Client: The site I want to bind has a split chemistry. Acidic side chains line one helix, an exposed tyrosine and several small residues sit close by, and arginines and greasy patches lie further out. A binder has to satisfy the charges without giving up shape-filling contact. The target is a caspase family protein from Nonomuraea fuscirosea, possibly just one domain of it, and the binder is a nanobody. Both are numbered sequentially along the chain shown, not by an antibody scheme.
Target sequence: MSGGRKALIIANDVYENPSLGRLRSPVQDARALARALGDPGIGGFEVRVVHNEPAYQMAGHIEDFFLDAVPGGLLVLHLSCHGVKSESGELFFAARNTRPNRLGSTAVPADFVQRCMRGSRSRSIVLFLDCLPT
Starting nanobody: QVQLVESGGGLVQAGGSLRLSCAASGFTLSSYNTYWYRQAPGKEREWVAAIFRGTGFTRYADSVKGRFTISRDNAKNTVYLQMNSLKPEDTAVYYCNVGRYWTGGSNDNYWGQGTQVTVSA

Predicted starting complex, target first:
Amino acid sequence: MSGGRKALIIANDVYENPSLGRLRSPVQDARALARALGDPGIGGFEVRVVHNEPAYQMAGHIEDFFLDAVPGGLLVLHLSCHGVKSESGELFFAARNTRPNRLGSTAVPADFVQRCMRGSRSRSIVLFLDCLPT
Amino acid sequence: QVQLVESGGGLVQAGGSLRLSCAASGFTLSSYNTYWYRQAPGKEREWVAAIFRGTGFTRYADSVKGRFTISRDNAKNTVYLQMNSLKPEDTAVYYCNVGRYWTGGSNDNYWGQGTQVTVSA
Repeated sequence: MSGGRKALIIANDVYENPSLGRLRSPVQDARALARALGDPGIGGFEVRVVHNEPAYQMAGHIEDFFLDAVPGGLLVLHLSCHGVKSESGELFFAARNTRPNRLGSTAVPADFVQRCMRGSRSRSIVLFLDCLPT
Repeated sequence: QVQLVESGGGLVQAGGSLRLSCAASGFTLSSYNTYWYRQAPGKEREWVAAIFRGTGFTRYADSVKGRFTISRDNAKNTVYLQMNSLKPEDTAVYYCNVGRYWTGGSNDNYWGQGTQVTVSA
């Protein structure tokens, strides 16, 4: 039971491309959530907070989070970032280096996250999307 | 002992091709995400390509997309970077890096020593 509760909180509020507006207080909100989830008297989660990384590192954190889960564990992924749609309507999660005209190489596809969730050994997964479309 | 050894660098004319290898010993490469980075003189190290252990997705920096291909041969415990249509701007020391971000609350991160690629005009 203990050690099976893991939370990954990703909060991106600094973007290299100025067309992606800053979200107010996502890092502070992430820290508050991490404190609550990690408190033994509240959540008892093993918590990691990641913020403002380039897309390839953000994707790596997400993949490893789901792939290294123990069976029977409870996983919480919280994403606080811009959501950006491609010209074909595909949803991407913005990272520090996201360029809206180059989403495939500079953002994390929602499909990638879904594939990571499907491949996880954990059957108890909660996804929180605190994402604004741009 | 964990070790990554890059090879395959050299001097090549613009428009040419090279294939870099990153051979791992002491661990199974397919258990890690593998990245290629490069560093030109006087510049910061920049990410070039990635292959993810779980999904098998490959990702590329904009500057190399369409020209470079990352791949993995599990039988040889080796990751490759096929570099086509090389430009003088690709001149750099190329580094192999493996990482795994969530191993009991810590990150595993290993680097090779690098291999020089020089592209002449």

Consultant: One caution first: nobody has made or tested any of these proteins, and both the structures and the effects on binding are computed. The starting design is the current lead until a change is predicted to beat it.

Client: Begin with R53->K in CDR2, which swaps one positively charged side chain for another. How does it fare?

Consultant: The modelled interface deteriorates sharply. In the current lead, R53 forms salt bridges with the target's D64 and D68, packs against its L67, and makes a hydrogen bond from its own backbone to E63. With K53 the model settles on no reliable placement, so no new contacts can be read. Lysine keeps the charge but lacks arginine's broad head group, which may make it harder to serve two acids at once. R53 stays.

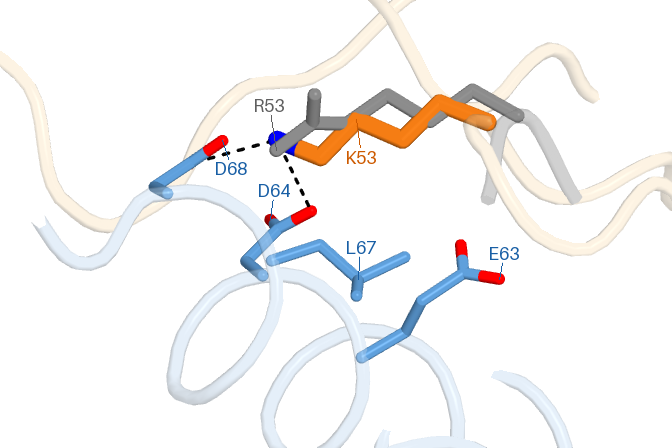
R53->K in CDR2, old side chain gray and new one orange, with the target's E63, D64, L67 and D68 in blue. Here and below, any dashes link polar atoms that lie close in one sampled model; the text follows the consensus of the predictions, so the two can differ.

Client: Next is Y35->F in CDR1. Only the hydroxyl goes.

Consultant: This design is less likely to bind, by the model, and the drop is plain. Y35 packs against the target's Y56, and phenylalanine should be able to do that too, yet the pose with F35 is not trustworthy. The listed contacts show no hydrogen bond from the Y35 hydroxyl, so they don't explain the loss. The current lead keeps Y35.

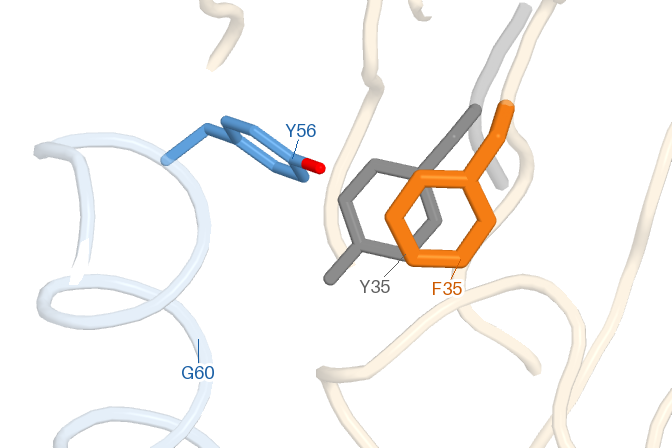
Y35->F in CDR1, shown with the target's Y56 and G60.

Client: What about F52->A in CDR2, cutting a large aromatic side chain down to a methyl group?

Consultant: Computed binding goes down by a large margin. F52 packs against four target residues: A59, G60, E63 and F112. The model gives no dependable pose for A52. The likely reason is size, since alanine is too small to cover that surface. F52 remains.

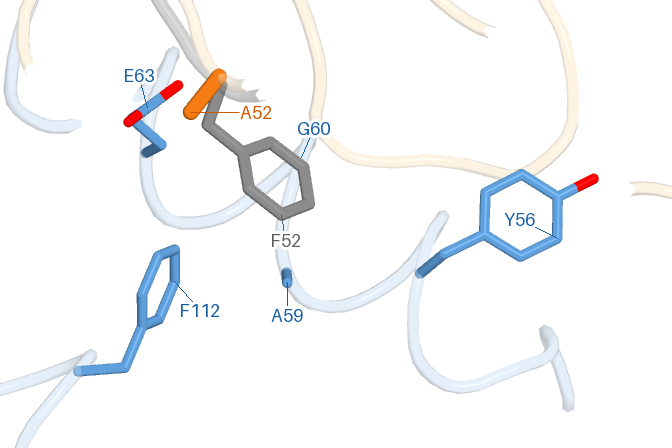
F52->A in CDR2, with the variant laid onto the earlier design's pose, near the target's Y56, A59, G60, E63 and F112.

Client: Then R100->H in CDR3, still from the starting design.

Consultant: It is predicted to be deleterious, plainly though not drastically. R100 makes a salt bridge with the target's D68. H100 leaves the model without a placement it can stand behind, so its contacts are unknown. Histidine is usually only weakly charged near neutral pH, which may suit an acidic partner less well. R100 is retained.

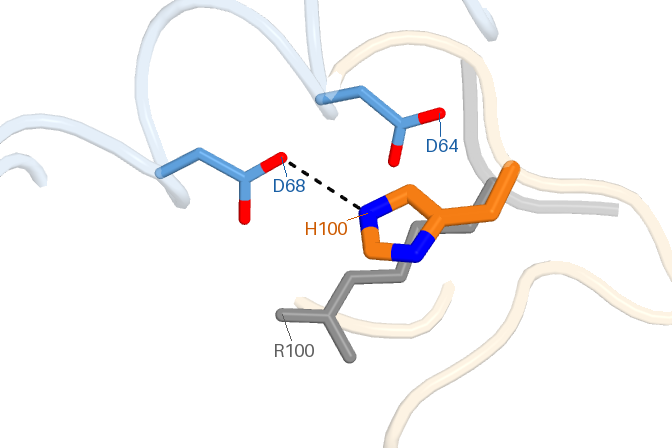
R100->H in CDR3, beside the target's D64 and D68.

Client: Back to CDR2 with F52->H, which keeps an aromatic ring but a smaller, more polar one.

Consultant: The modelled interface deteriorates badly here as well. F52's packing on the target's A59, G60, E63 and F112 has no readable replacement, because the H52 pose is unreliable. Histidine's smaller ring probably offers too little hydrophobic surface for this spot. The current lead is unchanged.

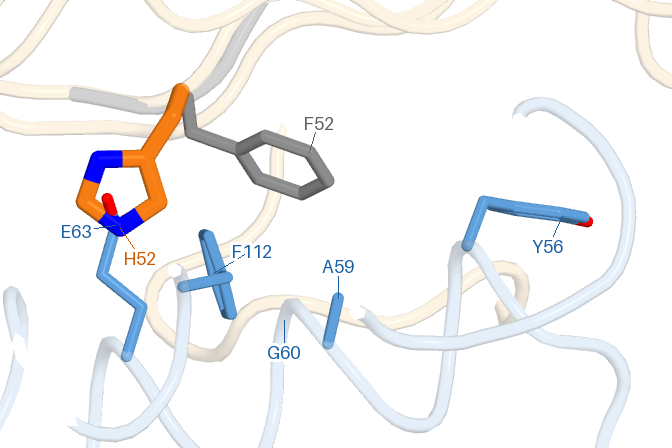
F52->H in CDR2, with the variant laid onto the earlier design's pose, near the target's Y56, A59, G60, E63 and F112.

Client: And Y35->D in CDR1, an acid in place of the tyrosine?

Consultant: By the model, this design is much less likely to bind. Y35's packing on the target's Y56 is the contact at stake, and D35 yields no pose worth interpreting. A small, negatively charged side chain is a poor stand-in for an aromatic ring against another aromatic ring, which is probably part of the problem. Y35 stays in place.

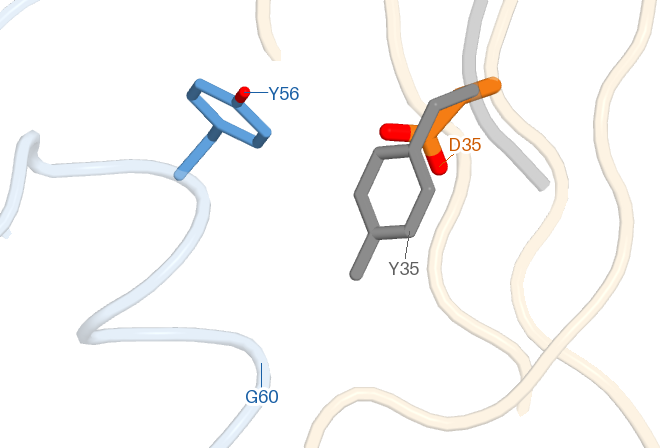
Y35->D in CDR1, shown with the target's Y56 and G60.

Client: Same position, now Y35->P.

Consultant: Computed binding falls steeply. The tyrosine's contact with the target's Y56 is again what is being replaced, and the model cannot place the P35 design with confidence. Proline has no aromatic ring to offer Y56, a plausible cause. The current lead is still the starting design.

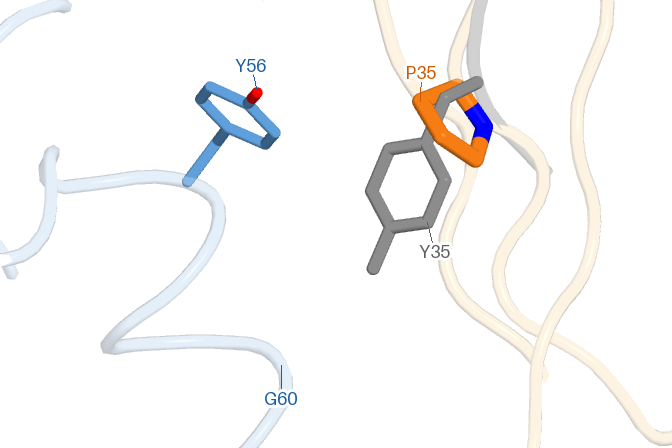
Y35->P in CDR1, with the variant laid onto the earlier design's pose, near the target's Y56 and G60.

Client: Consider N33->H, also in CDR1.

Consultant: This change is predicted to be strongly beneficial. N33 makes a single hydrogen bond to the target's D64. H33 hydrogen-bonds to both E63 and D64 and to the backbone of G60, and it packs against all three. Nearby, T55 of the binder also comes to pack on E63. Histidine is larger than asparagine and can carry some positive charge, so a pair of acids is a reasonable match for it. H33 is carried forward, and this design becomes the current lead.

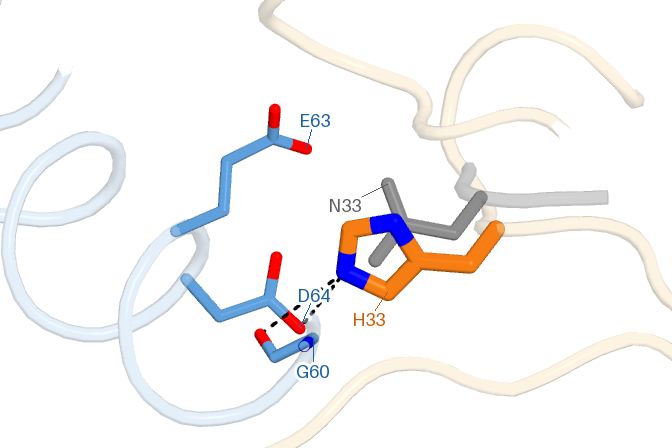
N33->H in CDR1, with the target's G60, E63 and D64.

Client: On that new lead, try Y101->L in CDR3, a greasy side chain without the ring.

Consultant: The modelled interface gets plainly worse. Y101 packs on the target's G60, H61 and D64, and its backbone hydrogen-bonds to D64. L101 keeps that backbone bond but packs only on H61. Elsewhere, F52 loses its packing on the target's Y56 and N107 loses a hydrogen bond to R48. Leucine has no flat aromatic face, which may be why it covers less here. Y101 is kept.

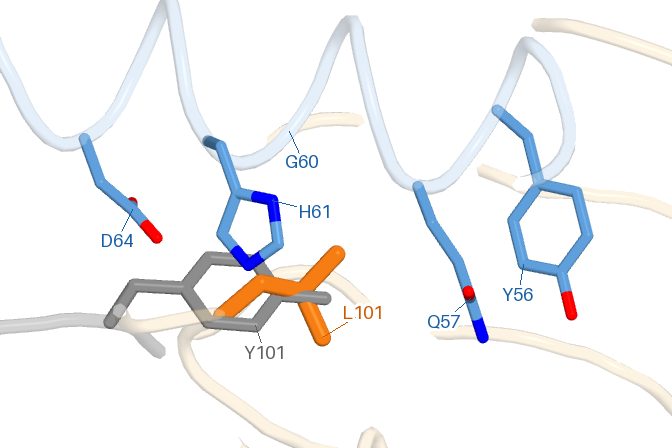
Y101->L in CDR3, around the target's Y56, Q57, G60, H61 and D64.

Client: Now F52->Y in CDR2, which adds a hydroxyl to the existing ring.

Consultant: Computed binding goes up, a clear gain. In the current lead, F52 packs on the target's Y56, A59, G60, E63 and F112. Y52 holds on to Y56, A59 and G60, gives up E63 and F112, and gains a side-chain hydrogen bond to the backbone of Y56. Two CDR3 contacts also appear: a backbone hydrogen bond from Y101 to the target's R48, and packing of W102 on D64. The inference is that tyrosine keeps a large ring while adding a polar group that finds a partner. Y52 joins H33 in the current lead.

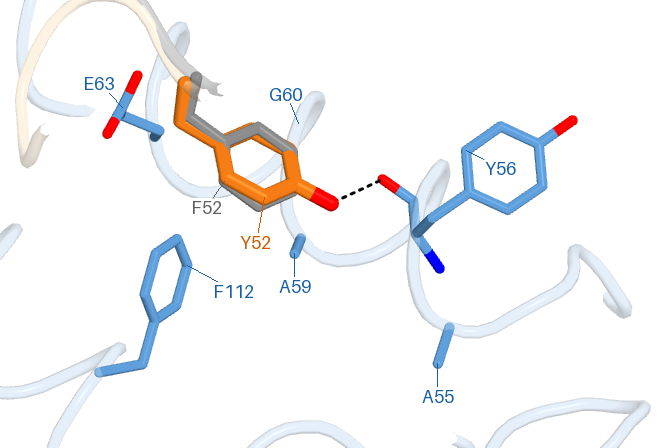
F52->Y in CDR2, with the target's A55, Y56, A59, G60, E63 and F112.

Client: With both of those in place, what does R100->K in CDR3 do?

Consultant: It is predicted to be about neutral. R100's salt bridge with the target's D68 disappears, and K100 makes only slight contact with D64. The binder's W102 picks up packing on D68, while G105 loses its backbone hydrogen bond to R48. Lysine's retained positive charge beside these acids may soften the loss, but the contacts alone don't settle why the result is so even. With no gain to show, the current lead keeps R100.

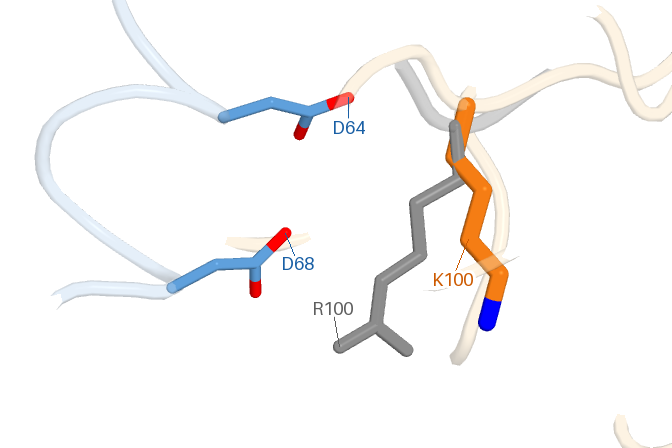
R100->K in CDR3, beside the target's D64 and D68.

Client: R59->Y, at the far end of CDR2, trades a positive charge for an aromatic ring.

Consultant: This design is more likely to bind, by the model, and the improvement is clear. R59 packs on the target's Y56 and hydrogen-bonds to the backbone of A107. Y59 keeps both contacts and also packs on A55, A59, S105 and A107. F57 of the binder gains packing on P109 too. The target residues around position 59 are mostly small and uncharged, so a broad aromatic ring probably suits them better than a charged chain. Y59 is carried forward with H33 and Y52.

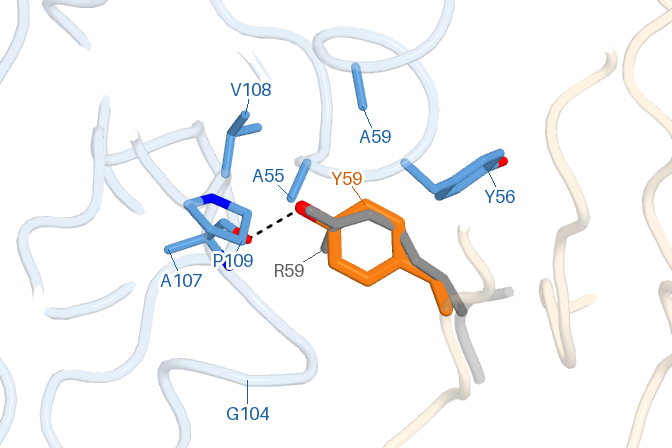
R59->Y in CDR2, near the target's A55, Y56, A59, G104, A107, V108 and P109.

Client: Two positions along, F57->Y adds a hydroxyl there as well.

Consultant: No real change in predicted binding. F57 packs on the target's P109 and F112, and Y57 packs on the same two residues. The added hydroxyl finds no listed partner, which fits the flat result. F57 stays in the current lead.

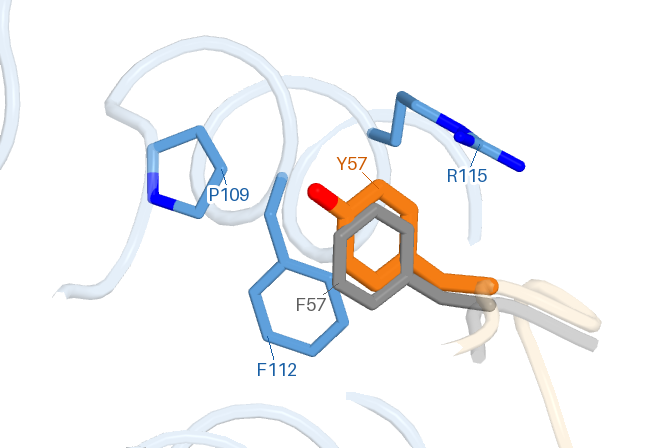
F57->Y in CDR2, with the target's P109, F112 and R115.

Client: How about T55->I in CDR2, polar to greasy?

Consultant: The modelled interface holds roughly level. T55 hydrogen-bonds to the target's E63 through both its backbone and its side chain, and it packs on F112. I55 keeps the backbone bond and the F112 packing, loses the side-chain bond, and adds packing on R115. One polar contact seems to be traded for some extra hydrophobic cover, with little net effect. T55 is retained.

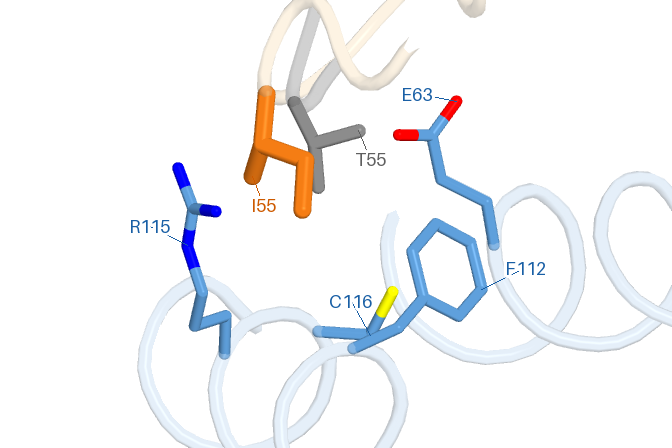
T55->I in CDR2, around the target's E63, F112, R115 and C116.

Client: And F57->S, a small polar side chain where the phenylalanine sits?

Consultant: It is predicted to be deleterious, to a plain degree. F57's packing on the target's P109 and F112 shrinks to F112 alone. S57 does gain a hydrogen bond to R115, and N107 of the binder gains one to R48, but these don't make up the difference in the model. Serine is probably too small and polar to cover a greasy patch. The current lead keeps F57.

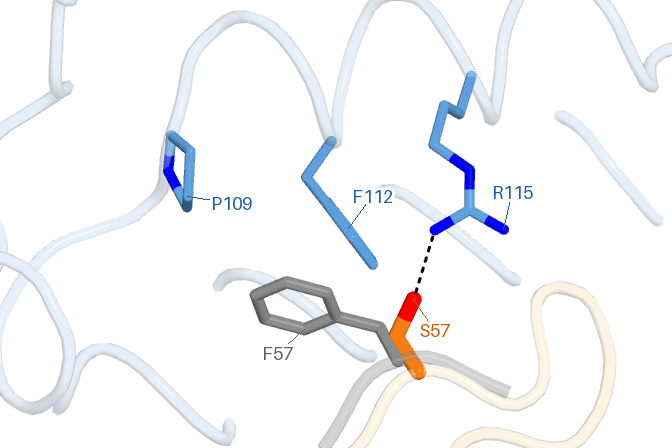
F57->S in CDR2, with the target's P109, F112 and R115.

Client: So which design comes out on top?

Consultant: The best design overall is the one carrying N33->H, F52->Y and R59->Y. It is predicted to bind far better than the starting design, and its computed interface is a confident one.
Final nanobody: QVQLVESGGGLVQAGGSLRLSCAASGFTLSSYHTYWYRQAPGKEREWVAAIYRGTGFTYYADSVKGRFTISRDNAKNTVYLQMNSLKPEDTAVYYCNVGRYWTGGSNDNYWGQGTQVTVSA

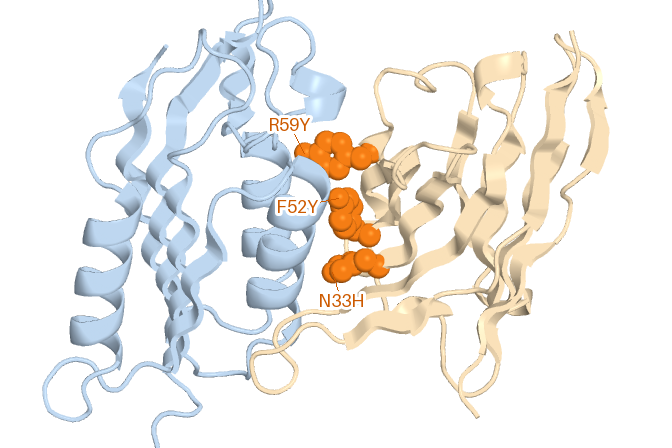
The whole final complex, target in pale blue and binder in pale orange, with the side chains at positions 33, 52 and 59 that differ from the start shown as orange spheres.

Client: What does this target want from a binder, then?

Consultant: The predictions favor three kinds of side chain, each in its own place.

Facing the acidic helix, they favor groups that can hydrogen-bond or carry positive charge. H33 answers the target's E63 and D64 better than asparagine does. R53 reaches D64 and D68, and even lysine is predicted to be much worse there. Position 100 is less strict: histidine does worse in the starting design, while lysine roughly matches arginine in a later lead. Because those two were tried in different backgrounds, the comparison is loose.

Around the target's Y56 and the small residues near it, large aromatic side chains are favored. Y35 should stay, since phenylalanine, aspartate and proline all lose there, although the contacts don't show why its hydroxyl matters. Position 52 wants a big ring, best as tyrosine; alanine and histidine fail badly in the model. Y59 covers more of this surface than arginine, and Y101 is preferred to leucine beside G60, H61 and D64.

At the greasy edge formed by P109 and F112, position 57 needs an aromatic ring. Phenylalanine and tyrosine are about equal, and serine is worse. Position 55 next to it tolerates either threonine or isoleucine.

Y37, W47, D62 and W102 also touch the target in the final model, but none of them was varied, so their importance remains open. What to avoid, on these predictions, is shrinking the aromatic side chains at 52 and 57, removing the ring at 35 or 101, or replacing R53.